Reshaping an antibody against an Acinetobacter DUF2004 protein

A glutamate projects from a helix of the target, a DUF2004 domain-containing protein from Acinetobacter, and in the starting model the light chain of an antibody Fv folded around it. The heavy chain reached across the neighboring strands to another helical patch. All structures and binding outcomes described here were computed, and none was measured.

Target sequence: MNKELSARAVLQQAAINSTHPFHNAILEFIQHHLDEIETSYWQKYFHTAQPSLIQVVEKLEFKSNTLPDDELDIEEMTYYENHLDFSLPDEISQYVICVVFEEDSIIDVCMES

Starting antibody: VH: DVQLKQSGPGLVQPSQSLSITCTVSGFPLSLGNWHWVRQSPGKGLEWLGVIKPLGETHYNAAFISRLTISKDNSKSQVFFKMNSLQANDTGIYYCGRLRSSSNLDYWGQGTSVTVSS VL: DIQMTQTTSSLSASLGDRVTISCRASQDIKKFLNWYQQKPDGTVKLLIYYASLLYSGVPSRFSGSGSGTDYSLTISNLEQEDIATYFCQQDHDYPWTFGGGTKLEIK

The two are predicted to dock like this:
């Protein structure tokens, strides 16, 4: 299963459904950045001063691990296979949304730095 | 269902070491951040440190010289050790799970520690 | 270190009341503020995170607000089970620090 595609699907579901278990993780991330980043960024990348949760989620960029495989041990490889980080466009923020897997199941969505 | 169950002695002699084990069920230890917090009459709640998924630790500077946090993923256990206890280290010690960037959503039941003569 | 101050250490109120517990940070913590409830038996539960987001399963009579350095927890329609000590905690910077707590008693 493609974990990036699964992660993006869950983030979208969490963004549109206010009762979703991970909805508040999306809220925390987006509210923080709406508070801290200038309106001109939102106009440039989202064509609005107040993007919706789903608008932001749809433009998140996947941040893959760039270290060579031969520099990672088995625990590190397992960790990066199970922790998928997504960021706002143009690397404007130190924070990411991290989607955490156990095997093929998503068990957590959280804001990380 | 996530549970954190703590074990360890309640009475410690001055200058001795304190060891507490936090046993976790319902969540993989290797995917979590495991924090320790204590509560004392004189200082209230104090954050002591964390062990991250890949084993990196961060300690409160006030405790770094005498505190060790470690874990064994295969046993689902987090270990807390603090050396050179004195009377002002008396309090309740908690382990906790960090679910993400900053909220301790599951806490252990607490280990009451008394440092006495 | 960021100091967290809860100036009210003890608060007494009647069932059904609305109470507000205040918390002040020594610097801007950008809404990285959590509220915990500690019951008399020592059990600790997360109530609110990121200043105003309600943790799953927490009754809606609990709410949080604030920004910058000034934050508050509000409990509406006070119930007997709300007898507890309430702590704010910042997680903006290490070391994480807690307020001194506000003990809520019901008349």
């Amino acid at each position: 299963m493609n974990k990036e595609l699964s992660a993006r699907a869950v983030l979208q579901q969490a963004a549109i459904n206010s009762t979703h278990p991970f909805h508040n993780a999306i809220l925390e991330f987006i509210q923080h950045h709406l508070d801290e980043i200038e309106t001109s960024y939102w106009q440039k990348y989202f064509h609005t001063a107040q993007p919706s949760l789903i608008q932001v989620v749809e433009k998140l960029e996947f941040k893959s691990n760039t270290l060579p495989d031969d520099e990672l041990d088995i625990e590190e490889m397992t960790y990066y296979e199970n922790h998928l980080d997504f960021s706002l466009p143009d690397e404007i923020s130190q924070y990411v949304i991290c989607v955490v897997f156990e095997e093929d199941s998503i068990i957590d969505v959280c804001m990380e730095s | 269902d996530v549970q954190l169950k703590q074990s360890g002695p309640g009475l410690v002699q001055p200058s001795q070491s304190l060891s507490i084990t936090c046993t976790v069920s319902g969540f993989p230890l290797s995917l979590g951040n495991w924090h320790w917090v204590r509560q004392s009459p004189g200082k209230g709640l104090e954050w002591l440190g964390v062990i991250k998924p890949l084993g990196e630790t961060h300690y409160n500077a006030a405790f770094i010289s005498r505190l060790t946090i470690s874990k064994d993923n295969s046993k689902s256990q987090v270990f807390f050790k603090m050396n050179s206890l004195q009377a002002n280290d008396t309090g309740i010690y908690y382990c906790g799970r960090l679910r993400s960037s900053s909220n301790l959503d599951y806490w252990g039941q607490g280990t009451s520690v008394t440092v006495s003569s | 270190d960021i100091q967290m101050t809860q100036t009210t250490s003890s608060l007494s109120a009647s069932l059904g009341d609305r109470v507000t517990i205040s918390c002040r940070a020594s610097q801007d913590i950008k809404k990285f503020l959590n509220w915990y409830q500690q019951k008399p038996d020592g059990t600790v539960k997360l109530l609110i995170y990121y200043a105003s987001l309600l943790y799953s399963g927490v009754p809606s009579r609990f709410s949080g607000s604030g920004s910058g350095t000034d934050y508050s927890l509000t409990i509406s329609n006070l119930e007997q089970e709300d007898i507890a000590t309430y702590f704010c905690q910042q997680d903006h910077d290490y070391p994480w620090t807690f307020g001194g707590g506000t003990k809520l008693e019901i008349k």

Residues are numbered sequentially along each chain, without an antibody numbering scheme. The glutamate is target E28. Each variant was built on the parent, meaning the best design so far, and compared with it. Because substitutions came in pairs, their individual effects can only be inferred.

The first variant combined heavy-chain E56K with light-chain D91Y. Neither original residue had a steady contact with the target. The variant was predicted to bind much more tightly and became the parent. Light-chain Y91 formed a hydrogen bond to target E28, while heavy-chain K56 made no lasting contact. A tyrosine can reach out and donate a hydrogen bond to a carboxylate that an aspartate would repel. Both substitutions also removed negative charge, which may suit this acidic target.

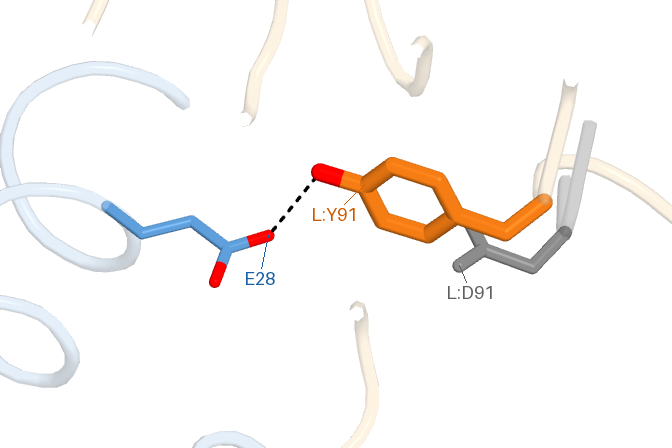
Light-chain D91Y near target E28, with the old side chain in gray, the new one in orange and the target in blue. Only one of the repeated predictions is pictured each time, with dashes for its possible hydrogen bonds; the text counts only contacts that most of the models share.

Next came heavy-chain P28H with light-chain F32Q. The proline had rested against target E102 and I107, and the phenylalanine against target H32 and M111. Predicted binding was far weaker. The new histidine only grazed target E102, and the glutamine merely brushed target H32 and Y95. Exchanging nonpolar rings for polar side chains probably loosened the packing under both chains.

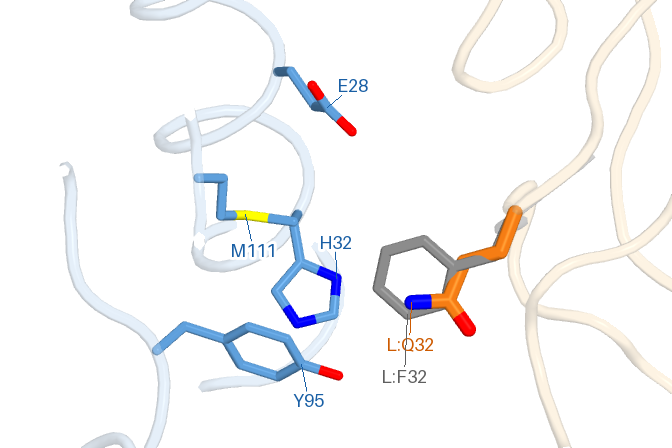
Light-chain F32Q among target E28, H32, Y95 and M111.

Heavy-chain P53V+L104M changed a proline that lay against target Y79 and a leucine with no stable target contact. This variant ranked lower. The valine still met target Y79 and the methionine stayed off the target, although heavy-chain P28 and L31 lost their hold on target I107. Proline's rigidity may have helped shape the loop, but the contacts offered no clear explanation.

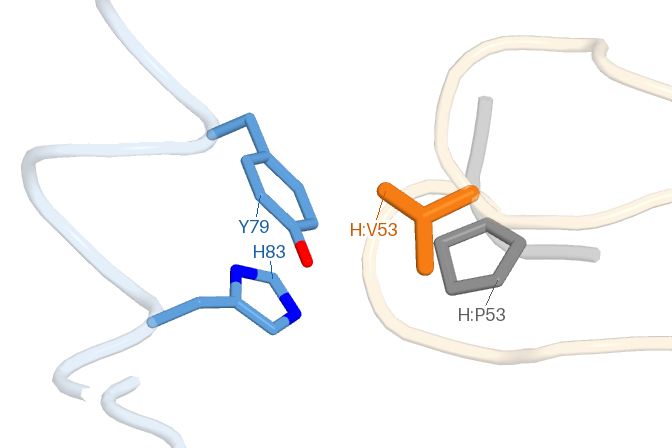
Heavy-chain P53V beside target Y79 and H83.

Light-chain F32Y+Y50R altered the phenylalanine on target H32 and M111, along with a tyrosine that lay across target E28, Q31 and H32 and hydrogen-bonded to H32 and D35. The pair was predicted to bind much more weakly, and the antibody could no longer be placed reliably on the target. Arginine might seem a natural partner for an acidic helix, but it may have been a poor replacement for an aromatic ring. The added hydroxyl at light-chain position 32 could also have crowded a snug site.

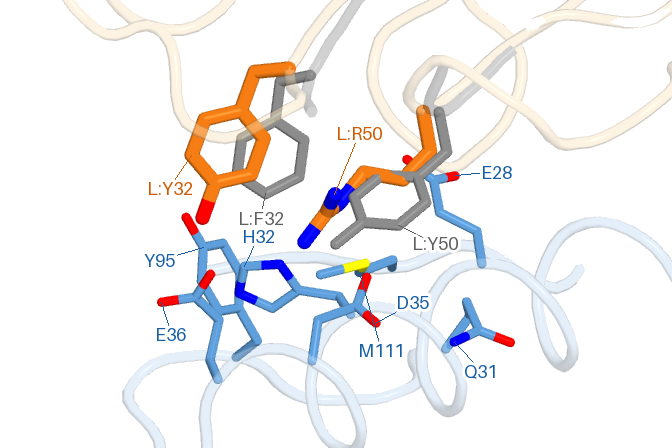
Light-chain F32Y+Y50R laid onto the parent's pose, with target E28, Q31, H32, D35, Y95 and M111.

Heavy-chain R99K+S102K lay in CDR-H3. The arginine had formed a salt bridge with target D108, hydrogen-bonded to the backbone of target P21 and leaned on target F22, while the serine had skimmed target E28. Predicted binding was weaker. Heavy-chain K99 kept only glancing contact with target D108 and V109, and heavy-chain K102 found a hydrogen bond to target S113. Lysine preserved the arginine's charge without reproducing its contacts, though the longer side chain at position 102 could equally have caused the decline.

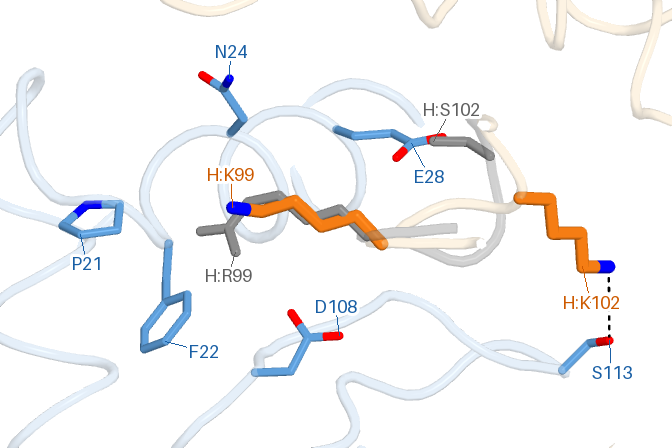
Heavy-chain R99K+S102K near target P21, F22, E28, D108 and S113.

Heavy-chain F27V was paired with light-chain Y55H. The phenylalanine had packed against target I107 and D108, and the tyrosine had been just within reach of target N24. Predicted binding was essentially unchanged, so the parent was kept. Neither new residue held a contact with the target, which suggested that the two original rings contributed little.

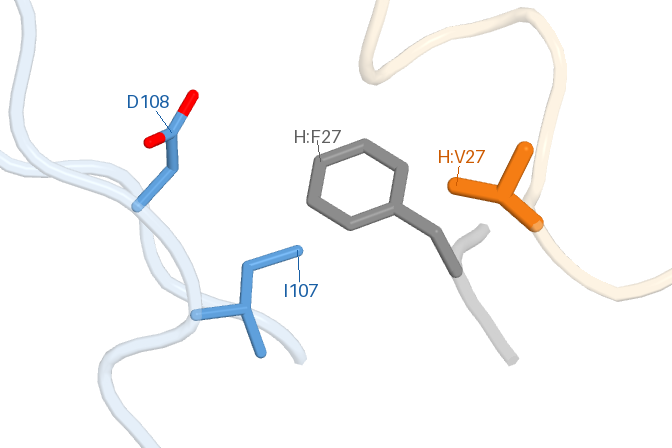
Heavy-chain F27V beside target I107 and D108.

Light-chain Y49A+H92L replaced a framework tyrosine that rested on target N24 and E28 and hydrogen-bonded to the N24 backbone, plus a histidine with no steady target contact. The variant was predicted to bind more tightly, and both substitutions were carried forward. The alanine had no persistent contact, and the leucine lightly touched target Y95. Nearby, light-chain Y50 gained a hydrogen bond to the backbone of target H32, and the backbone of light-chain L54 gained one to target N24. Removing the bulky ring may have let CDR-L2 settle against the helix, although the leucine may also have helped.

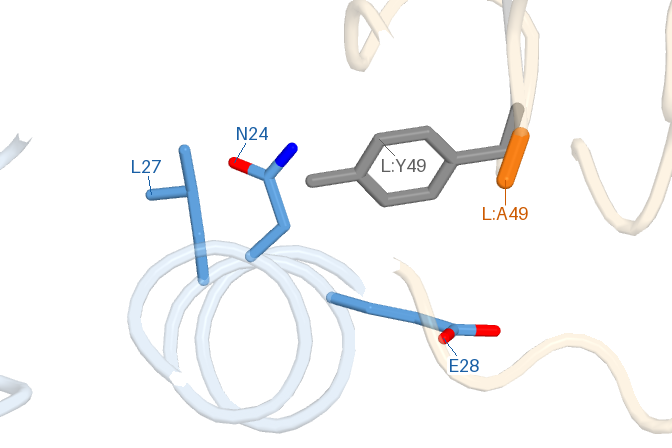
Light-chain Y49A near target N24, L27 and E28.

Heavy-chain S100I was then tried with light-chain Y55D. The serine had no regular partner on the target, and the tyrosine only grazed target N24. The variant ranked about level with the parent and was set aside. The isoleucine packed against target M111, the aspartate made no steady contact, and light-chain Y50 lost its hydrogen bond to target D35. The added hydrophobic contact was apparently either minor or offset by other changes.

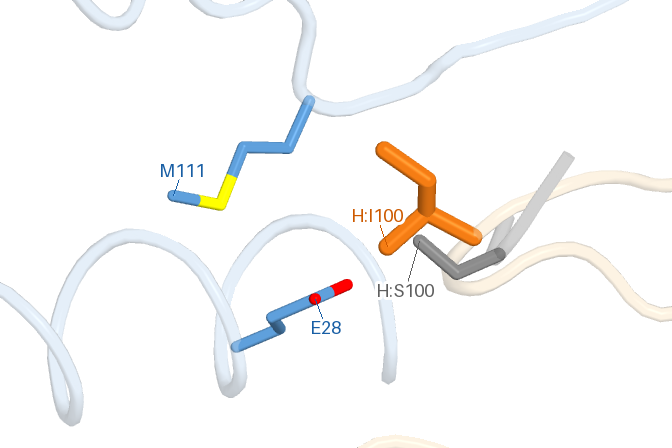
Heavy-chain S100I with target E28 and M111.

Heavy-chain L31I and light-chain Y91F were both chemically conservative. The leucine had sat on target H83, V100 and E102, and the tyrosine had donated its hydrogen bond to target E28. Predicted binding fell sharply. The isoleucine still packed on target H83 and V100, trading E102 for I107, but the phenylalanine scarcely met target E28. Loss of the tyrosine hydroxyl was the likelier cause, though isoleucine's different branching could have contributed.

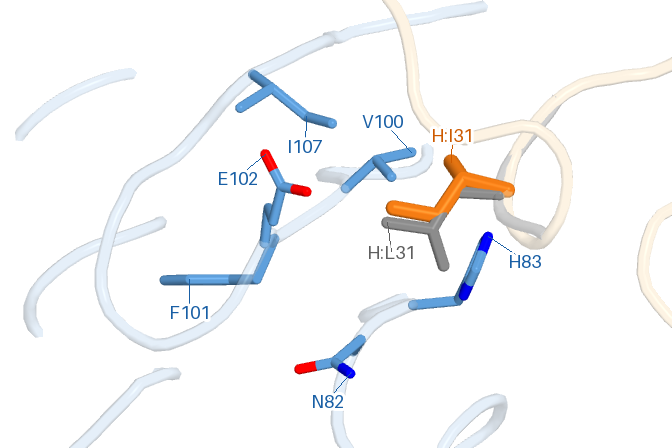
Heavy-chain L31I among target H83, V100, E102 and I107.

Light-chain Y50F+L54E changed CDR-L2. The tyrosine had covered target E28, Q31 and H32, with hydrogen bonds to D35 and the H32 backbone, and the leucine had bonded to target N24 through its own backbone. Predicted binding was stronger, and this variant became the parent. The phenylalanine kept the packing without the hydrogen bonds, the glutamate kept the backbone bond, and heavy-chain S101 came to rest on target A25. At light-chain position 50, the ring thus seemed to matter more than the hydroxyl, whose bonds may not have repaid the cost of shedding water. The glutamate's share in the gain was unclear.

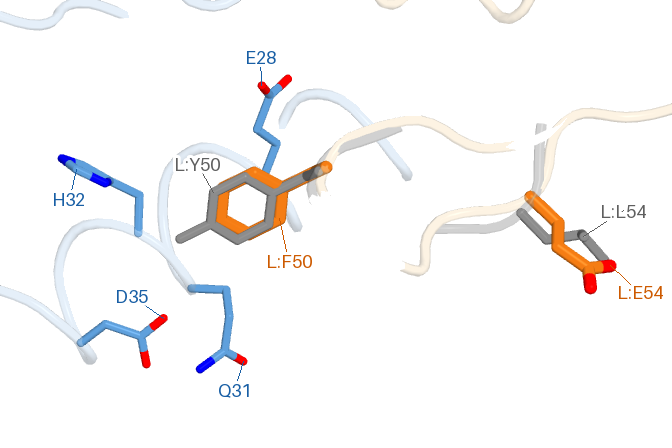
Light-chain Y50F+L54E with target E28, Q31, H32 and D35.

Heavy-chain F27Y+R99F followed. In the current parent, the phenylalanine lay on target I107 and the arginine formed a salt bridge with target E28. There was little change in predicted binding, and the parent stayed. The tyrosine retained the packing and added a hydrogen bond to target D108, while heavy-chain F99 only brushed target E28. The gain and loss may have canceled, or both may have been small. Either way, the arginine appeared replaceable in this setting.

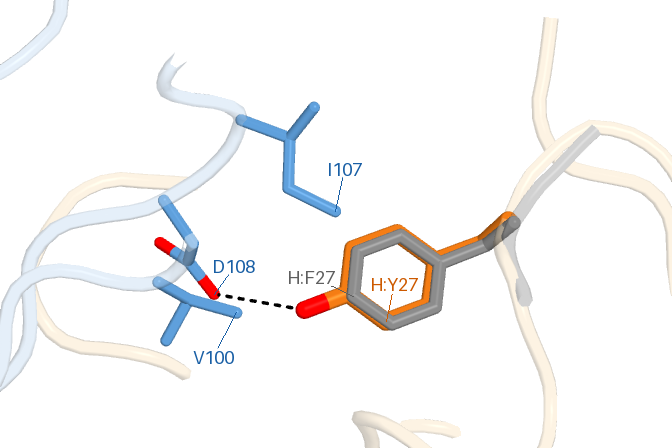
Heavy-chain F27Y beside target V100, I107 and D108.

Heavy-chain L31H+S100G replaced the leucine on target H83, V100 and E102 and a serine at the fringe of target D108. The variant ranked about the same and was not adopted. Histidine maintained the packing on target H83 and V100, and glycine remained at the edge of D108. Heavy-chain position 31 therefore seemed to accept quite different side chains, provided they covered that patch.

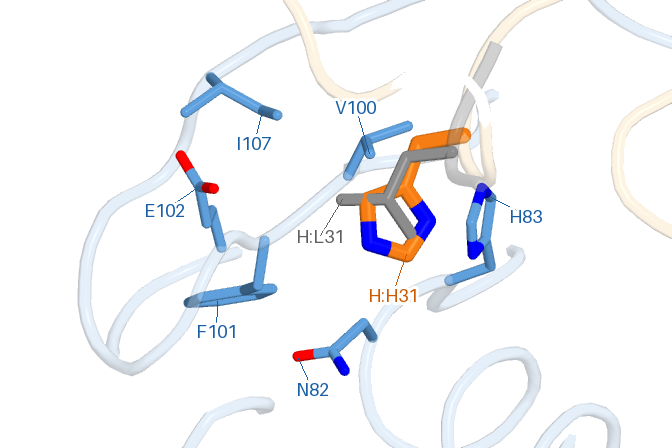
Heavy-chain L31H among target H83, V100, E102 and I107.

Light-chain L53R+E54L changed a leucine nestled against target N24, L27 and E28, and the glutamate whose backbone bonded to N24. This variant ranked far lower, with no dependable model of the complex. A long, charged arginine probably fitted poorly where leucine had met the nonpolar part of the helix, although the loss of the glutamate might have added to the effect.

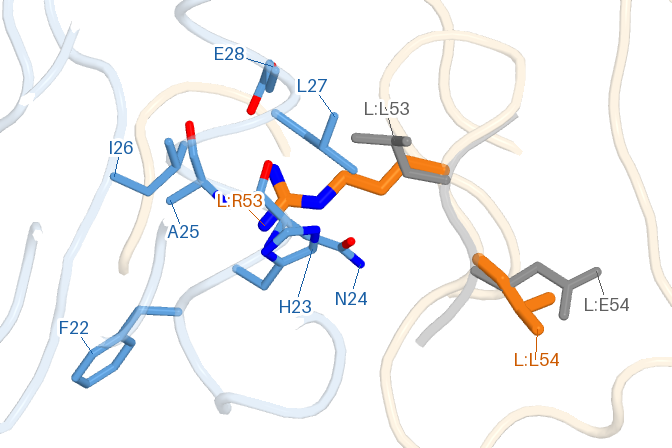
Light-chain L53R+E54L laid onto the parent's pose, beside target residues F22 through E28.

Heavy-chain S102H was combined with light-chain L53S. The serine had rested on target F22, and the leucine on target N24, L27 and E28. Predicted binding was much weaker, and the antibody's position was again uncertain. Serine was probably too small and polar to stand in for the leucine, and histidine may have been too large for the space beside target F22.

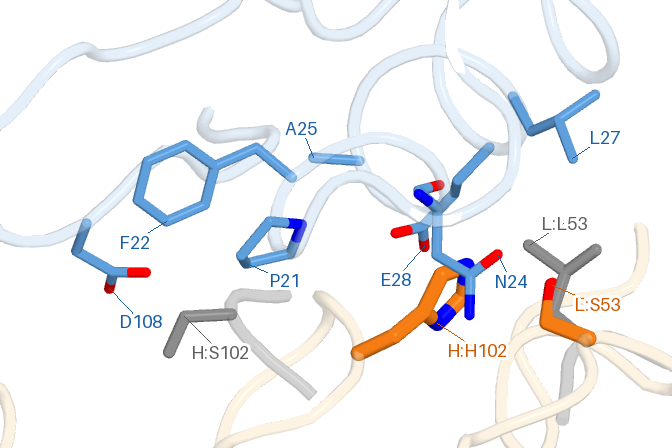
Heavy-chain S102H and light-chain L53S laid onto the parent's pose, with target F22, N24, L27 and E28.

Heavy-chain R99E+S100E replaced the arginine paired with target E28 and the serine that skimmed target D108. The variant was predicted to bind far more weakly. Heavy-chain E99 sat close to the like charge of target D108, and heavy-chain E100 had only marginal contact with target E28 and M111. Both positions had tolerated uncharged replacements, so repulsion from the acidic surface was a more plausible cause than the missing salt bridge alone.

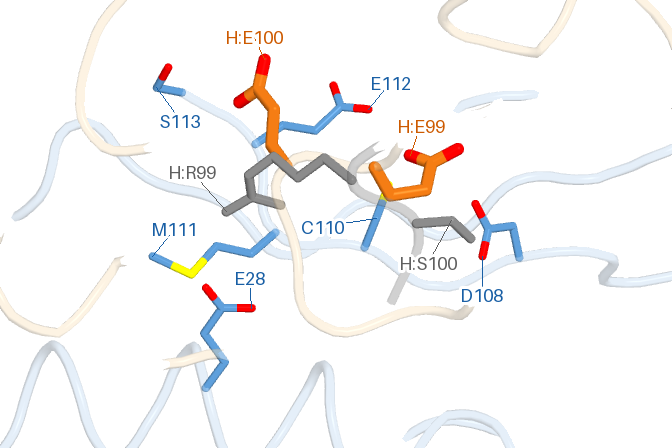
Heavy-chain R99E+S100E near target E28, D108, C110 and M111.

Heavy-chain N103Q was paired with light-chain L53R. The asparagine had no stable target contact, whereas the leucine packed against target N24, L27 and E28. It ranked far below the parent and gave no trustworthy binding pose. Replacing light-chain L53 had now coincided with this result alongside three different partner substitutions, which strongly suggested that the leucine anchored the interface.

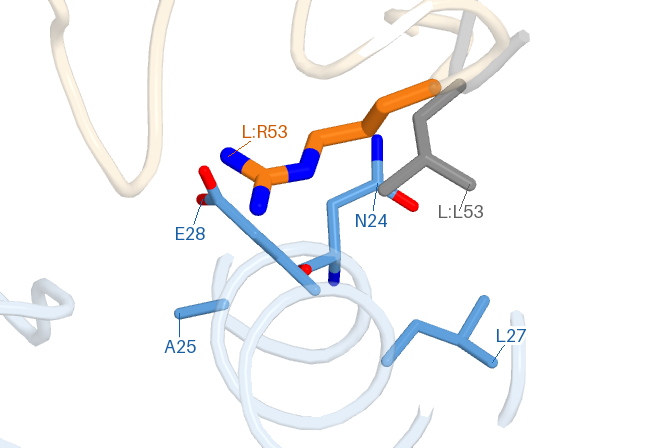
Light-chain L53R laid onto the parent's pose, with target N24, A25, L27 and E28.

Light-chain E54L+Y91D restored two starting residues, replacing the glutamate that bonded through its backbone to target N24 and the tyrosine that bonded to target E28. Predicted binding was weaker. The leucine preserved the backbone bond, but the aspartate had no steady contact. This fitted a role for the tyrosine hydroxyl, without excluding one for the glutamate. The complex still had a defined pose, further implicating L53R in the earlier light-chain L53R+E54L result.

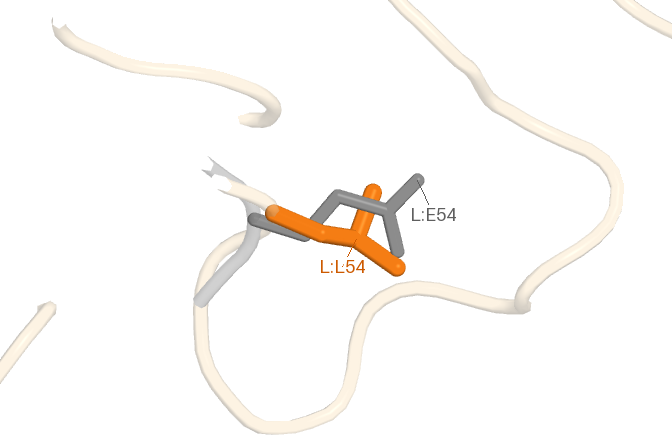
Light-chain E54L, with no target residue close enough to be drawn.

Heavy-chain L54F+S102V enlarged a leucine lying on target E75, E76 and Y79 and the serine on target F22. The variant ranked lower. The phenylalanine kept those partners, reached target Y80 and gained a backbone hydrogen bond to target E75, while the valine touched target F22 and D108. However, heavy-chain L31 lost target E102 and heavy-chain S101 lost target A25. The extra bulk may have displaced neighboring residues, so that a longer list of contacts did not mean a better fit.

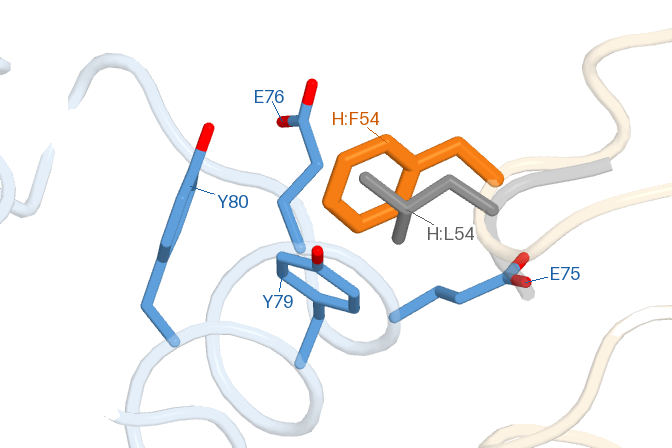
Heavy-chain L54F among target E75, E76, Y79 and Y80.

The best design overall carried heavy-chain E56K and light-chain Y49A+Y50F+L54E+D91Y+H92L. It was predicted to bind much more tightly than the starting antibody, and its interface was modeled with confidence.

Final antibody: VH: DVQLKQSGPGLVQPSQSLSITCTVSGFPLSLGNWHWVRQSPGKGLEWLGVIKPLGKTHYNAAFISRLTISKDNSKSQVFFKMNSLQANDTGIYYCGRLRSSSNLDYWGQGTSVTVSS VL: DIQMTQTTSSLSASLGDRVTISCRASQDIKKFLNWYQQKPDGTVKLLIAFASLEYSGVPSRFSGSGSGTDYSLTISNLEQEDIATYFCQQYLDYPWTFGGGTKLEIK

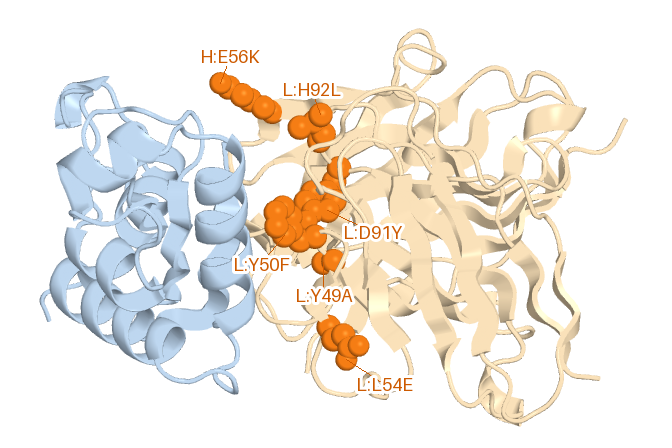
The whole final complex, with the target in pale blue, the antibody in pale orange and the side chains that differ from the start as orange spheres.

Taken together, the predictions favored close packing by the light chain along the helix bearing target E28. They favored leucine at light-chain position 53 against target N24, L27 and E28, phenylalanine at light-chain 50 across target E28, Q31 and H32, and phenylalanine at light-chain 32 against target H32, Y95 and M111. Tyrosine at light-chain 91 supplied a hydrogen bond to target E28. A small residue at light-chain 49 suited this arrangement, and light-chain 54 held target N24 through its backbone.

On the heavy chain, the higher-ranked designs kept P28 on target E102 and I107, P53 and L54 around target Y79, and a small serine at position 102 beside target F22. Heavy-chain R97 and R99 paired with target D108 and E28 in the final model, although position 99 could accept phenylalanine. Heavy-chain positions 27, 31 and 100 also allowed some variety.

The predictions argued against acidic residues at heavy-chain 99 and 100, larger side chains at heavy-chain 102, removal of the hydroxyl at light-chain 91, and polar or charged replacements at light-chain 32, 50 and 53. Although the target is acidic, positive charge did not appear to compensate for lost packing along its helix.